# Minibinder design against an archaeal adenylate kinase

The target is adenylate kinase from Archaea.

Target sequence: MTDRIIAITGVPGSGKTTVLKNAISKAPNVSVVNFAEVMLSVGAELGLGSDHDAIRTQPLDVQRDLQKKAAEKIAKDSKGVTIVDTHATIKTSAGYLPGLPQWILSALNPSTIVIVESSPKDINFRRKMDKSRSRDDEGEAGIELHQSLNRAITLAYSASSGATVKIITNEQNKLEEASKELLDLFGGNK

Starting binder: MEKKITYEDVKDMDPDEAADFFKENKVDFKDLLRIFKQFKEKDEDEADEFFYVMNLVLPQQYSN

Predicted starting complex, target first:
């Protein structure tokens, strides 16, 4: 098997981007795509957000169609190992939205869904260093809940799609170990 | 820089604030793509932040 899709997820501050960048620096034949970027590209091609109101359906129908088209484009364009940078859930003021609902999962058909995690304390610290504008952010307890929900929903994604779940813990001072776990998924055999 | 919305305009906003800002200014997907690329260029964790903004913009942009 040479072509496959690996979805990589993690809450903001988990170190997902750092782990990913370190791993791909050692695997130049792996492609990385950002799911939001593909959605934006598809939306731009469709002229969304202009006075061309081609989408008069319910907001969910618009979102679902765009998400499905983005997933289909990624799957169609994929060659070799493709890493899809995305989220397991999206925290909103109204609650948590699934990042890989069925219409994305079925079109994307990932072989593995990776969750990059860190301790809530480390994540909270990193967020404060990056975002000084928040006074009452999620906090450690909120981050812990968010990561636990990501684990729970990712098992549901796994059950419905057949994708395996890989949790990579990004511990302080152990970036190379975390990156190696990810690199092994790219096609390194163990 | 009144004519184009950029990363600098939203970099200090949380995702809900940025989403509302984009909706109020009727930012289209072409402009959102440009801003996303600016995030990637300027911020180490750019993808994480923009995922939240992107998913918030879609539902509210088309429900208004």
């Amino acid at each position: 098997m040479t072509d496959r899709i690996i979805a990589i997820t993690g809450v903001p501050g988990s170190g997902k981007t750092t782990v990913l960048k370190n791993a791909i620096s050692k695997a130049p034949n792996v492609s990385v795509v950002n799911f939001a970027e593909v959605m934006l590209s598809v939306g731009a091609e469709l002229g969304l957000g202009s006075d061309h109101d081609a989408i008069r359906t319910q907001p969910l129908d618009v979102q679902r169609d765009l998400q499905k088209k983005a997933a289909e484009k990624i799957a169609k364009d994929s060659k070799g190992v493709t890493i899809v940078d995305t989220h397991a859930t999206i925290k909103t003021s109204a609650g948590y939205l699934p990042g890989l609902p069925q219409w994305i999962l079925s079109a994307l058909n990932p072989s593995t869904i990776v969750i990059v995690e860190s301790s809530p304390k480390d994540i909270n610290f990193r967020r404060k260093m990056d975002k000084s504008r928040s006074r009452d952010d999620e906090g450690e307890a909120g981050i812990e809940l968010h990561q636990s929900l990501n684990r729970a929903i990712t098992l549901a994604y796994s059950a419905s799609s057949g994708a395996t779940v890989k949790i990579i813990t990004n511990e302080q001072n152990k970036l190379e170990e975390a990156s190696k776990e990810l690199l092994d998924l790219f096609g390194g055999n163990k | 820089m009144e004519k184009k919305i950029t990363y600098e305009d939203v970099k200090d906003m949380d995702p809900d604030e940025a989403a509302d800002f984009f909706k109020e200014n009727k930012v289209d997907f072409k402009d959102l793509l440009r801003i996303f690329k600016q995030f990637k260029e300027k911020d180490e964790d750019e993808a994480d932040e923009f995922f939240y903004v992107m998913n918030l913009v879609l539902p509210q942009q088309y429900s208004n």

Every structure and effect described here is a computed prediction, unverified by experiment.

## Candidate 1: D48→L

Binder D48 forms a salt bridge with target K16 and touches H87, but sits near the target's negative D85. Consider D48→L, which is predicted to leave binding about the same. The binder shifts, and leucine meets target N34, D85, T86 and H87. Binder D45 takes over the bridge to K16, which may offset the loss. The starting design remains the incumbent.

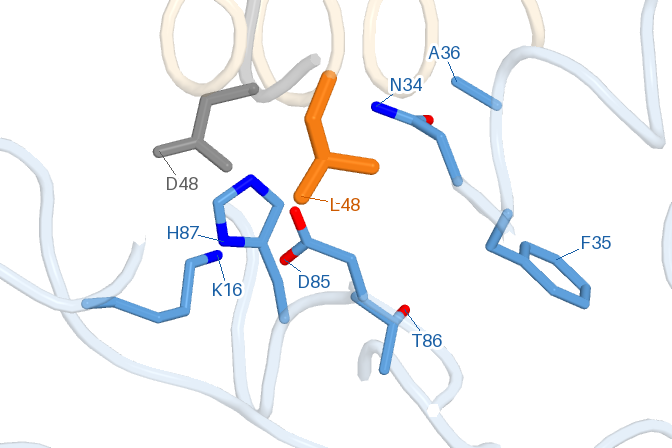
D48→L near target K16, D85 and H87, with the old binder overlaid on the new pose (old side chain gray, new orange, target residues blue). Dashes in these pictures mark polar contacts in a single prediction; only those that persist from model to model count as bonds in the text.

## Candidate 2: D14→T

Binder D14 lies in a loop, with no lasting target contact. Once it becomes threonine, binding is expected to stay roughly level with the incumbent. The binder moves, but T14 only grazes target R135 and probably adds little. The change is not kept.

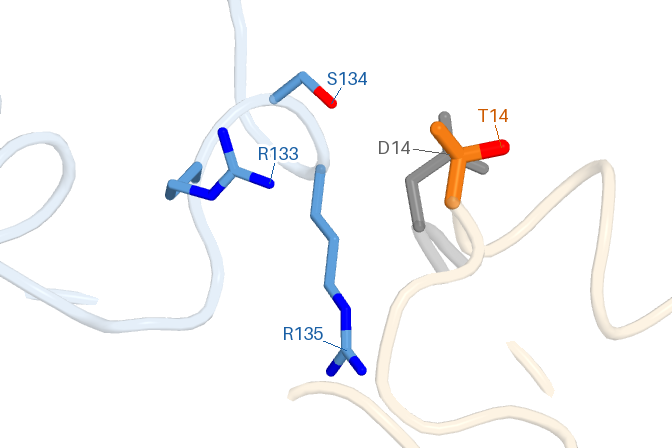
D14→T beside target R133, S134 and R135.

## Candidate 3: D14→Y

The same unengaged loop aspartate becomes tyrosine. Swapped into the incumbent, this change sharply impairs predicted binding. The ring reaches target T92 and S93, while binder N55 and L56 lose their contacts with target I90 and T92. Unlike threonine, the bulky ring may displace helix 3, so it is dropped.

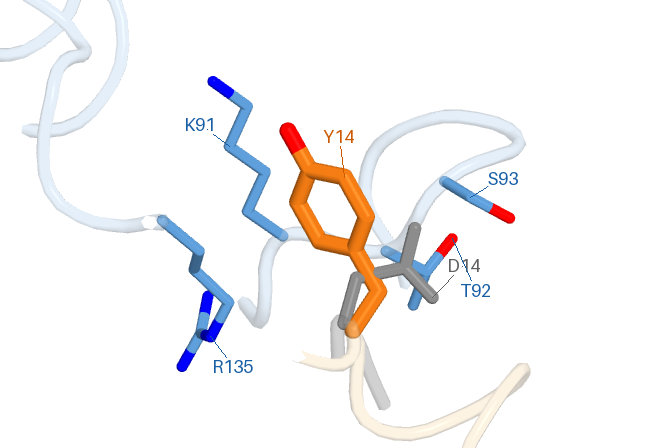
D14→Y near target T92 and S93, with the old binder overlaid on the new pose.

## Candidate 4: F29→W, E44→I, D48→N and Y52→N

In helix 2, binder F29 nestles against target L40, G43, A44, L48 and L66. In helix 3, E44 skims target T17 and K21, D48 pairs with K16, and Y52 touches P12, H87, I90 and K91.

These changes render the modelled binder less potent, and are discarded. W29 keeps the same partners and I44 touches target T17. N48 trades the salt bridge for hydrogen bonds to target N34 and D85, while N52 retains only H87. Lost charge pairing and ring packing could both matter, but no single change can be blamed.

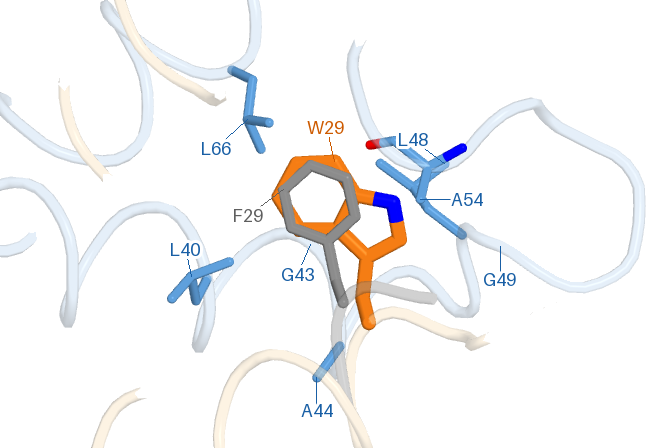
F29→W among target L40, G43, A44, L48 and L66.

## Candidate 5: D14→A, D28→E, L33→A and S63→L

Binder D14 has no regular partner, D28 touches target G49, L33 rests against target L40, and S63 brushes target P59. For this variant, predicted affinity declines, so the incumbent stays.

A14 remains unengaged, E28 keeps target G49, and L63 grazes target R56 and V62. A33 hardly reaches target L40. Thinner hydrophobic cover there is a plausible cause, though it is not tested alone.

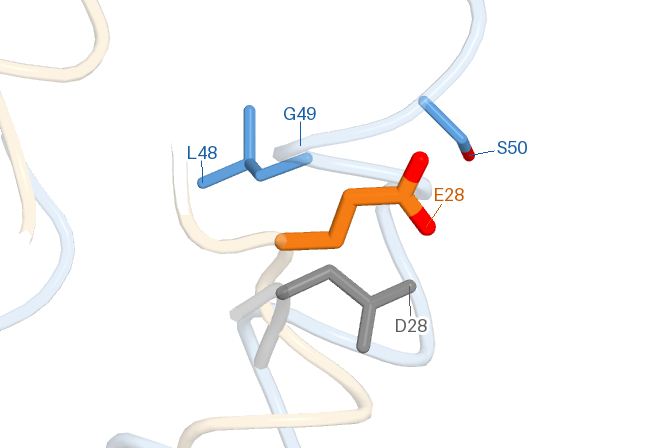
D28→E beside target L48, G49 and S50.

## Candidate 6: K11→L, D12→E, D14→H and N55→D

Binder K11 makes a backbone hydrogen bond to target R133, which D12 also skims. D14 is free, and N55 in helix 3 touches target I90. Binding-wise, the variant is predicted to be impaired, and it is set aside.

L11 loses the hydrogen bond and meets target S132, H14 meets S93, and E12 and D55 hold no stable contacts. A charge near the target's hydrophobic I90 may be unwelcome, but the other changes confound that reading.

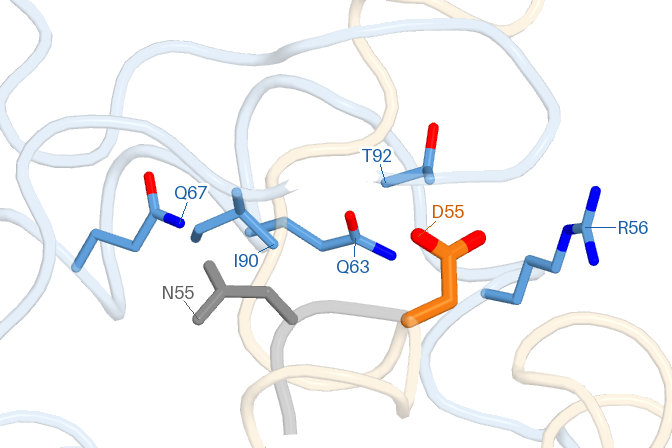
N55→D near target Q63, Q67, I90 and T92.

## Candidate 7: D20→K, K37→R, L56→F and S63→N

Binder D20 in helix 1 has no partner, K37 in helix 2 just reaches target E37, L56 in helix 3 touches target T92, and S63 brushes target P59. Consider this combination, which is predicted to improve binding and becomes the incumbent.

The binder settles into a new position. F56 fits among target Q67, I90, L97, G99 and I104, with a backbone hydrogen bond to Q63. R37 forms a salt bridge with target E37, N63 touches target V62, and K20 stays free. Filling a largely hydrophobic pocket and adding a charge pair both look helpful, although the credit belongs to the set.

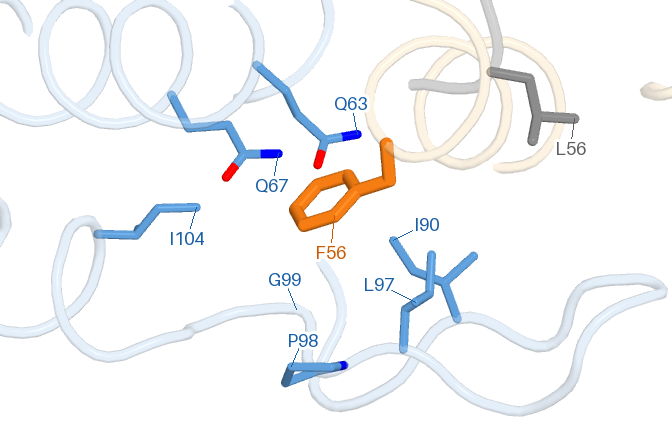
L56→F among target Q63, Q67, I90, L97 and I104, with the old binder overlaid on the new pose.

## Candidate 8: Y52→H

Binder Y52 now touches target F35, A36, H87, I90 and G99, and hydrogen-bonds to T86 and the G99 backbone. Once histidine replaces it, binding is expected to increase, and the change is carried forward.

H52 keeps target F35, A36, H87 and I90 but loses both hydrogen bonds. Elsewhere, binder D16 gains one to the backbone of target S93. The smaller ring may simply fit this space more comfortably.

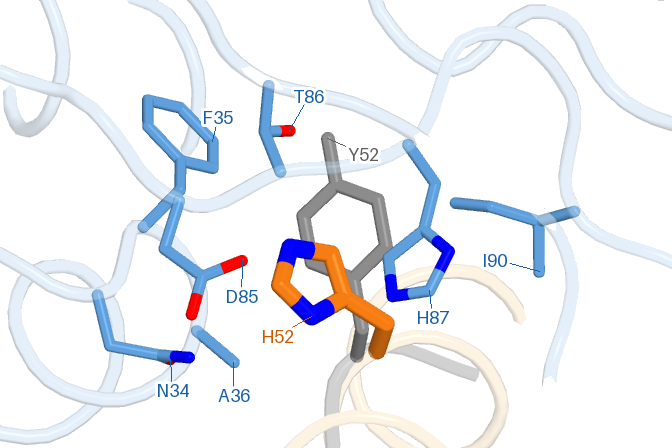
Y52→H near target F35, A36, T86, H87 and I90.

## Candidate 9: F36→L

Binder F36 in helix 2 lies against target E37 and L40. Swapped into the incumbent, leucine greatly impairs predicted binding and is rejected.

L36 keeps both partners, although binder E49 loses a salt bridge to target R133. The contacts do not explain so large a drop. Perhaps the ring fills the space better or braces the binder's helices.

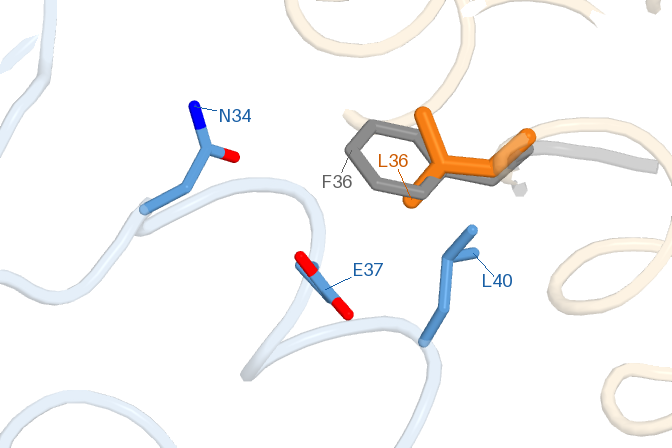
F36→L beside target N34, E37 and L40.

## Candidate 10: K40→S

Binder K40, a turn further along helix 2, forms a salt bridge with target E37. Serine renders the binder less potent in the model, so lysine stays. Short and neutral, S40 has no lasting contact, which suggests that the charge pair is useful even with binder R37 nearby.

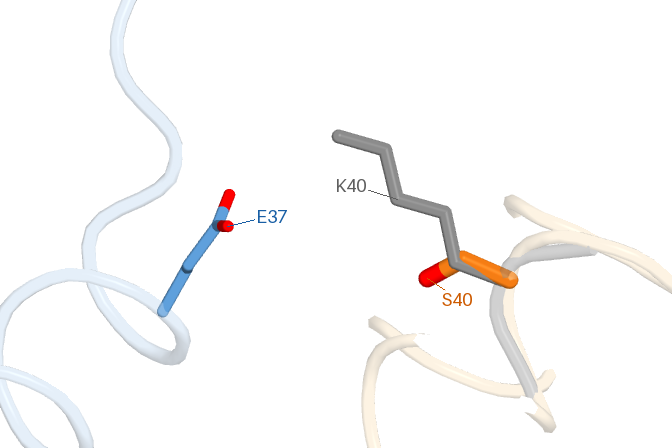
K40→S opposite target E37.

## Candidate 11: M54→I

Binder M54 in helix 3 touched target A36, M39 and L40 in the starting design, but has no stable contact in the incumbent. For the M54→I variant, predicted affinity improves, making it the new incumbent.

I54 does not engage the target either. Binder F56 gains contact with target G99, D16 with S93, and N63 with the V62 backbone. The benefit is presumably indirect, perhaps through the binder's internal packing.

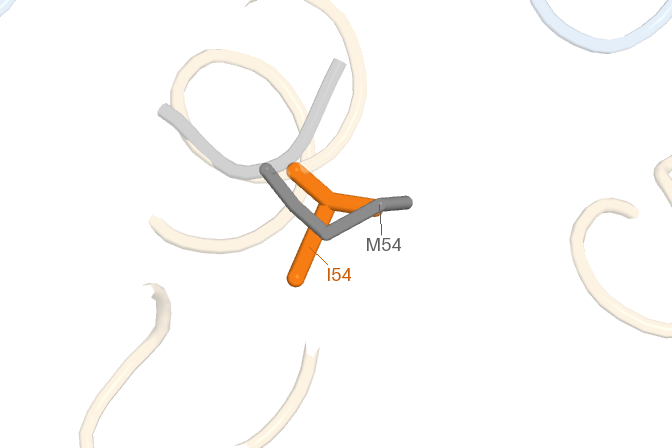
M54→I, with no target residue close enough to be drawn.

## Candidate 12: D48→L

Binder D48 still pairs with target K16 near D85, and now also hydrogen-bonds to target N34 and H87. Binding-wise, the leucine variant is predicted to be impaired, so aspartate stays.

L48 only rests against target H87. Compared with candidate 1, there are more polar bonds to lose and no new bridge to K16 appears, which probably explains the different outcome.

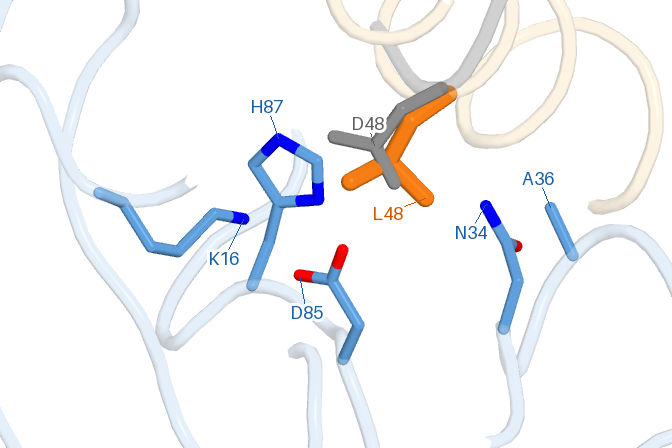
D48→L near target K16, N34, D85 and H87.

## Candidate 13: L58→V

Binder L58 in helix 3 has no persistent target contact in the incumbent. Consider L58→V, which is predicted to worsen binding and is not kept.

V58 grazes target L60 and Q63, while binder D16 lets go of target S93 and binder Q60 loses target Q63. Valine's shorter, branched side chain may support this helix less well, though the contacts leave the cause open.

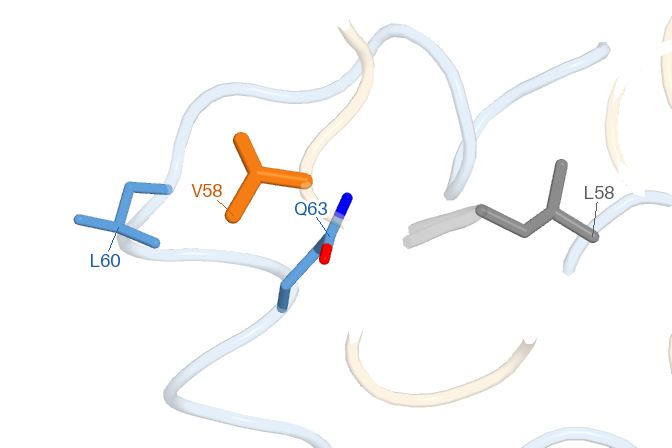
L58→V near target L60 and Q63, with the old binder overlaid on the new pose.

## Candidate 14: K30→N, F36→L, F51→H and P59→I

Binder K30 skims target A44, F36 touches target E37 and L40, F51 also covers L40, and P59 lies against target V62 and Q63. Once all four change, binding is expected to fall far below the incumbent, which stays.

The binder repositions, and F29 loses its backbone hydrogen bond to target L48. N30 still skims target A44, I59 moves to L97, and H51 turns to A36, T86 and H87. Neither L36 nor H51 covers target L40. F36→L was very costly alone and could account for much of this.

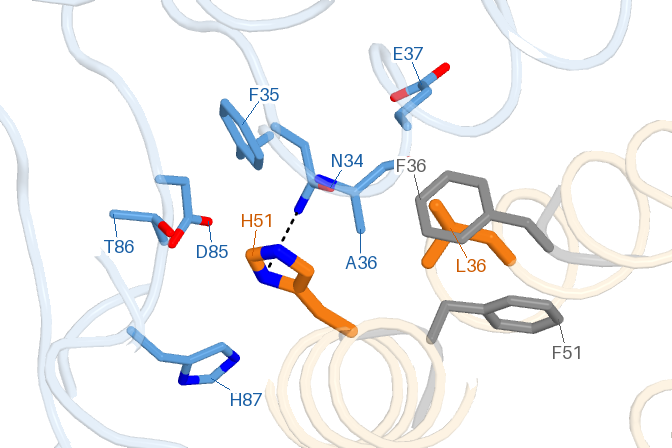
F51→H and F36→L near target A36, E37, T86 and H87.

## Candidate 15: H52→Y

Binder H52 touches target A36, H87 and I90. Swapped back into the incumbent, tyrosine impairs predicted binding, so histidine stays.

Y52 regains its hydrogen bonds to target T86 and the G99 backbone, but binder F56 loses target F35 and M39 while gaining Q63 and L97. The larger ring may push F56 out of its preferred seat, consistent with candidate 8.

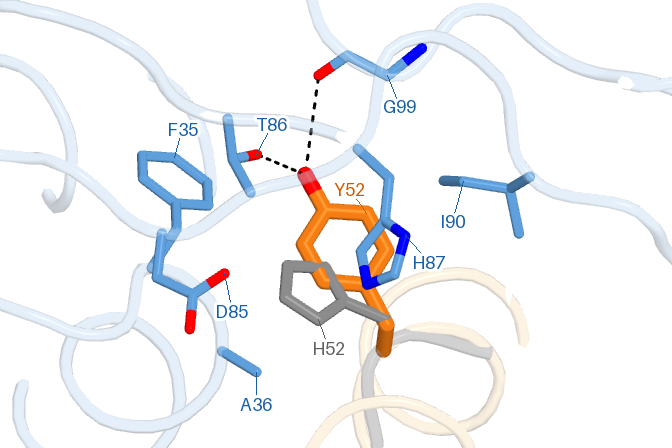
H52→Y near target F35, T86, H87, I90 and G99.

## The resulting design

Candidate 11 is the best overall, carrying D20→K, K37→R, Y52→H, M54→I, L56→F and S63→N. It is predicted to bind far better than the start, with a confidently modelled interface.

Final binder: MEKKITYEDVKDMDPDEAAKFFKENKVDFKDLLRIFRQFKEKDEDEADEFFHVINFVLPQQYNN

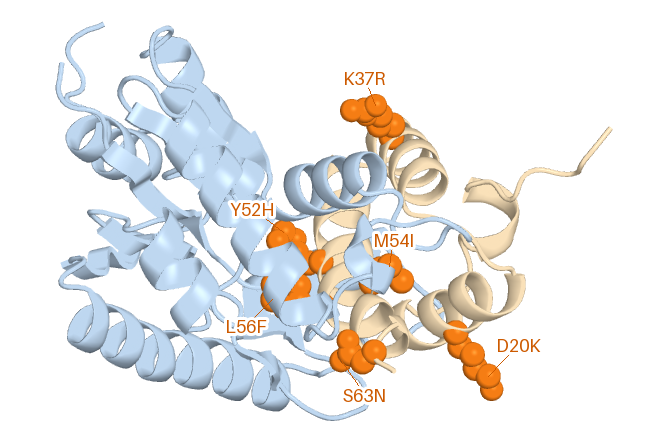
The whole final complex, with the target pale blue, the binder pale orange and side chains that differ from the start as orange spheres.

## What this target wants from a binder

The predictions favor hydrophobic cover around target L40, supplied by binder F29, L32, L33, F36 and F51, with phenylalanine strongly preferred over leucine at 36. Binder F56 fills a second site lined by target F35, M39, I90 and I104, although its contribution is never isolated. Beside it, position 52 does better with histidine than with tyrosine.

They also favor complementary charges: binder K40, accompanied by R37, opposite target E37, and binder D48 within the polar cluster of target K16, N34 and H87. Away from direct contact, isoleucine is preferred over methionine at binder position 54, and leucine over valine at 58.

The changes to avoid are tyrosine at binder position 14, leucine at 36, and removing the charge at 40 or, in the final pose, at 48. Extra hydrogen bonds alone, as tyrosine 52 shows, do not guarantee better predicted binding.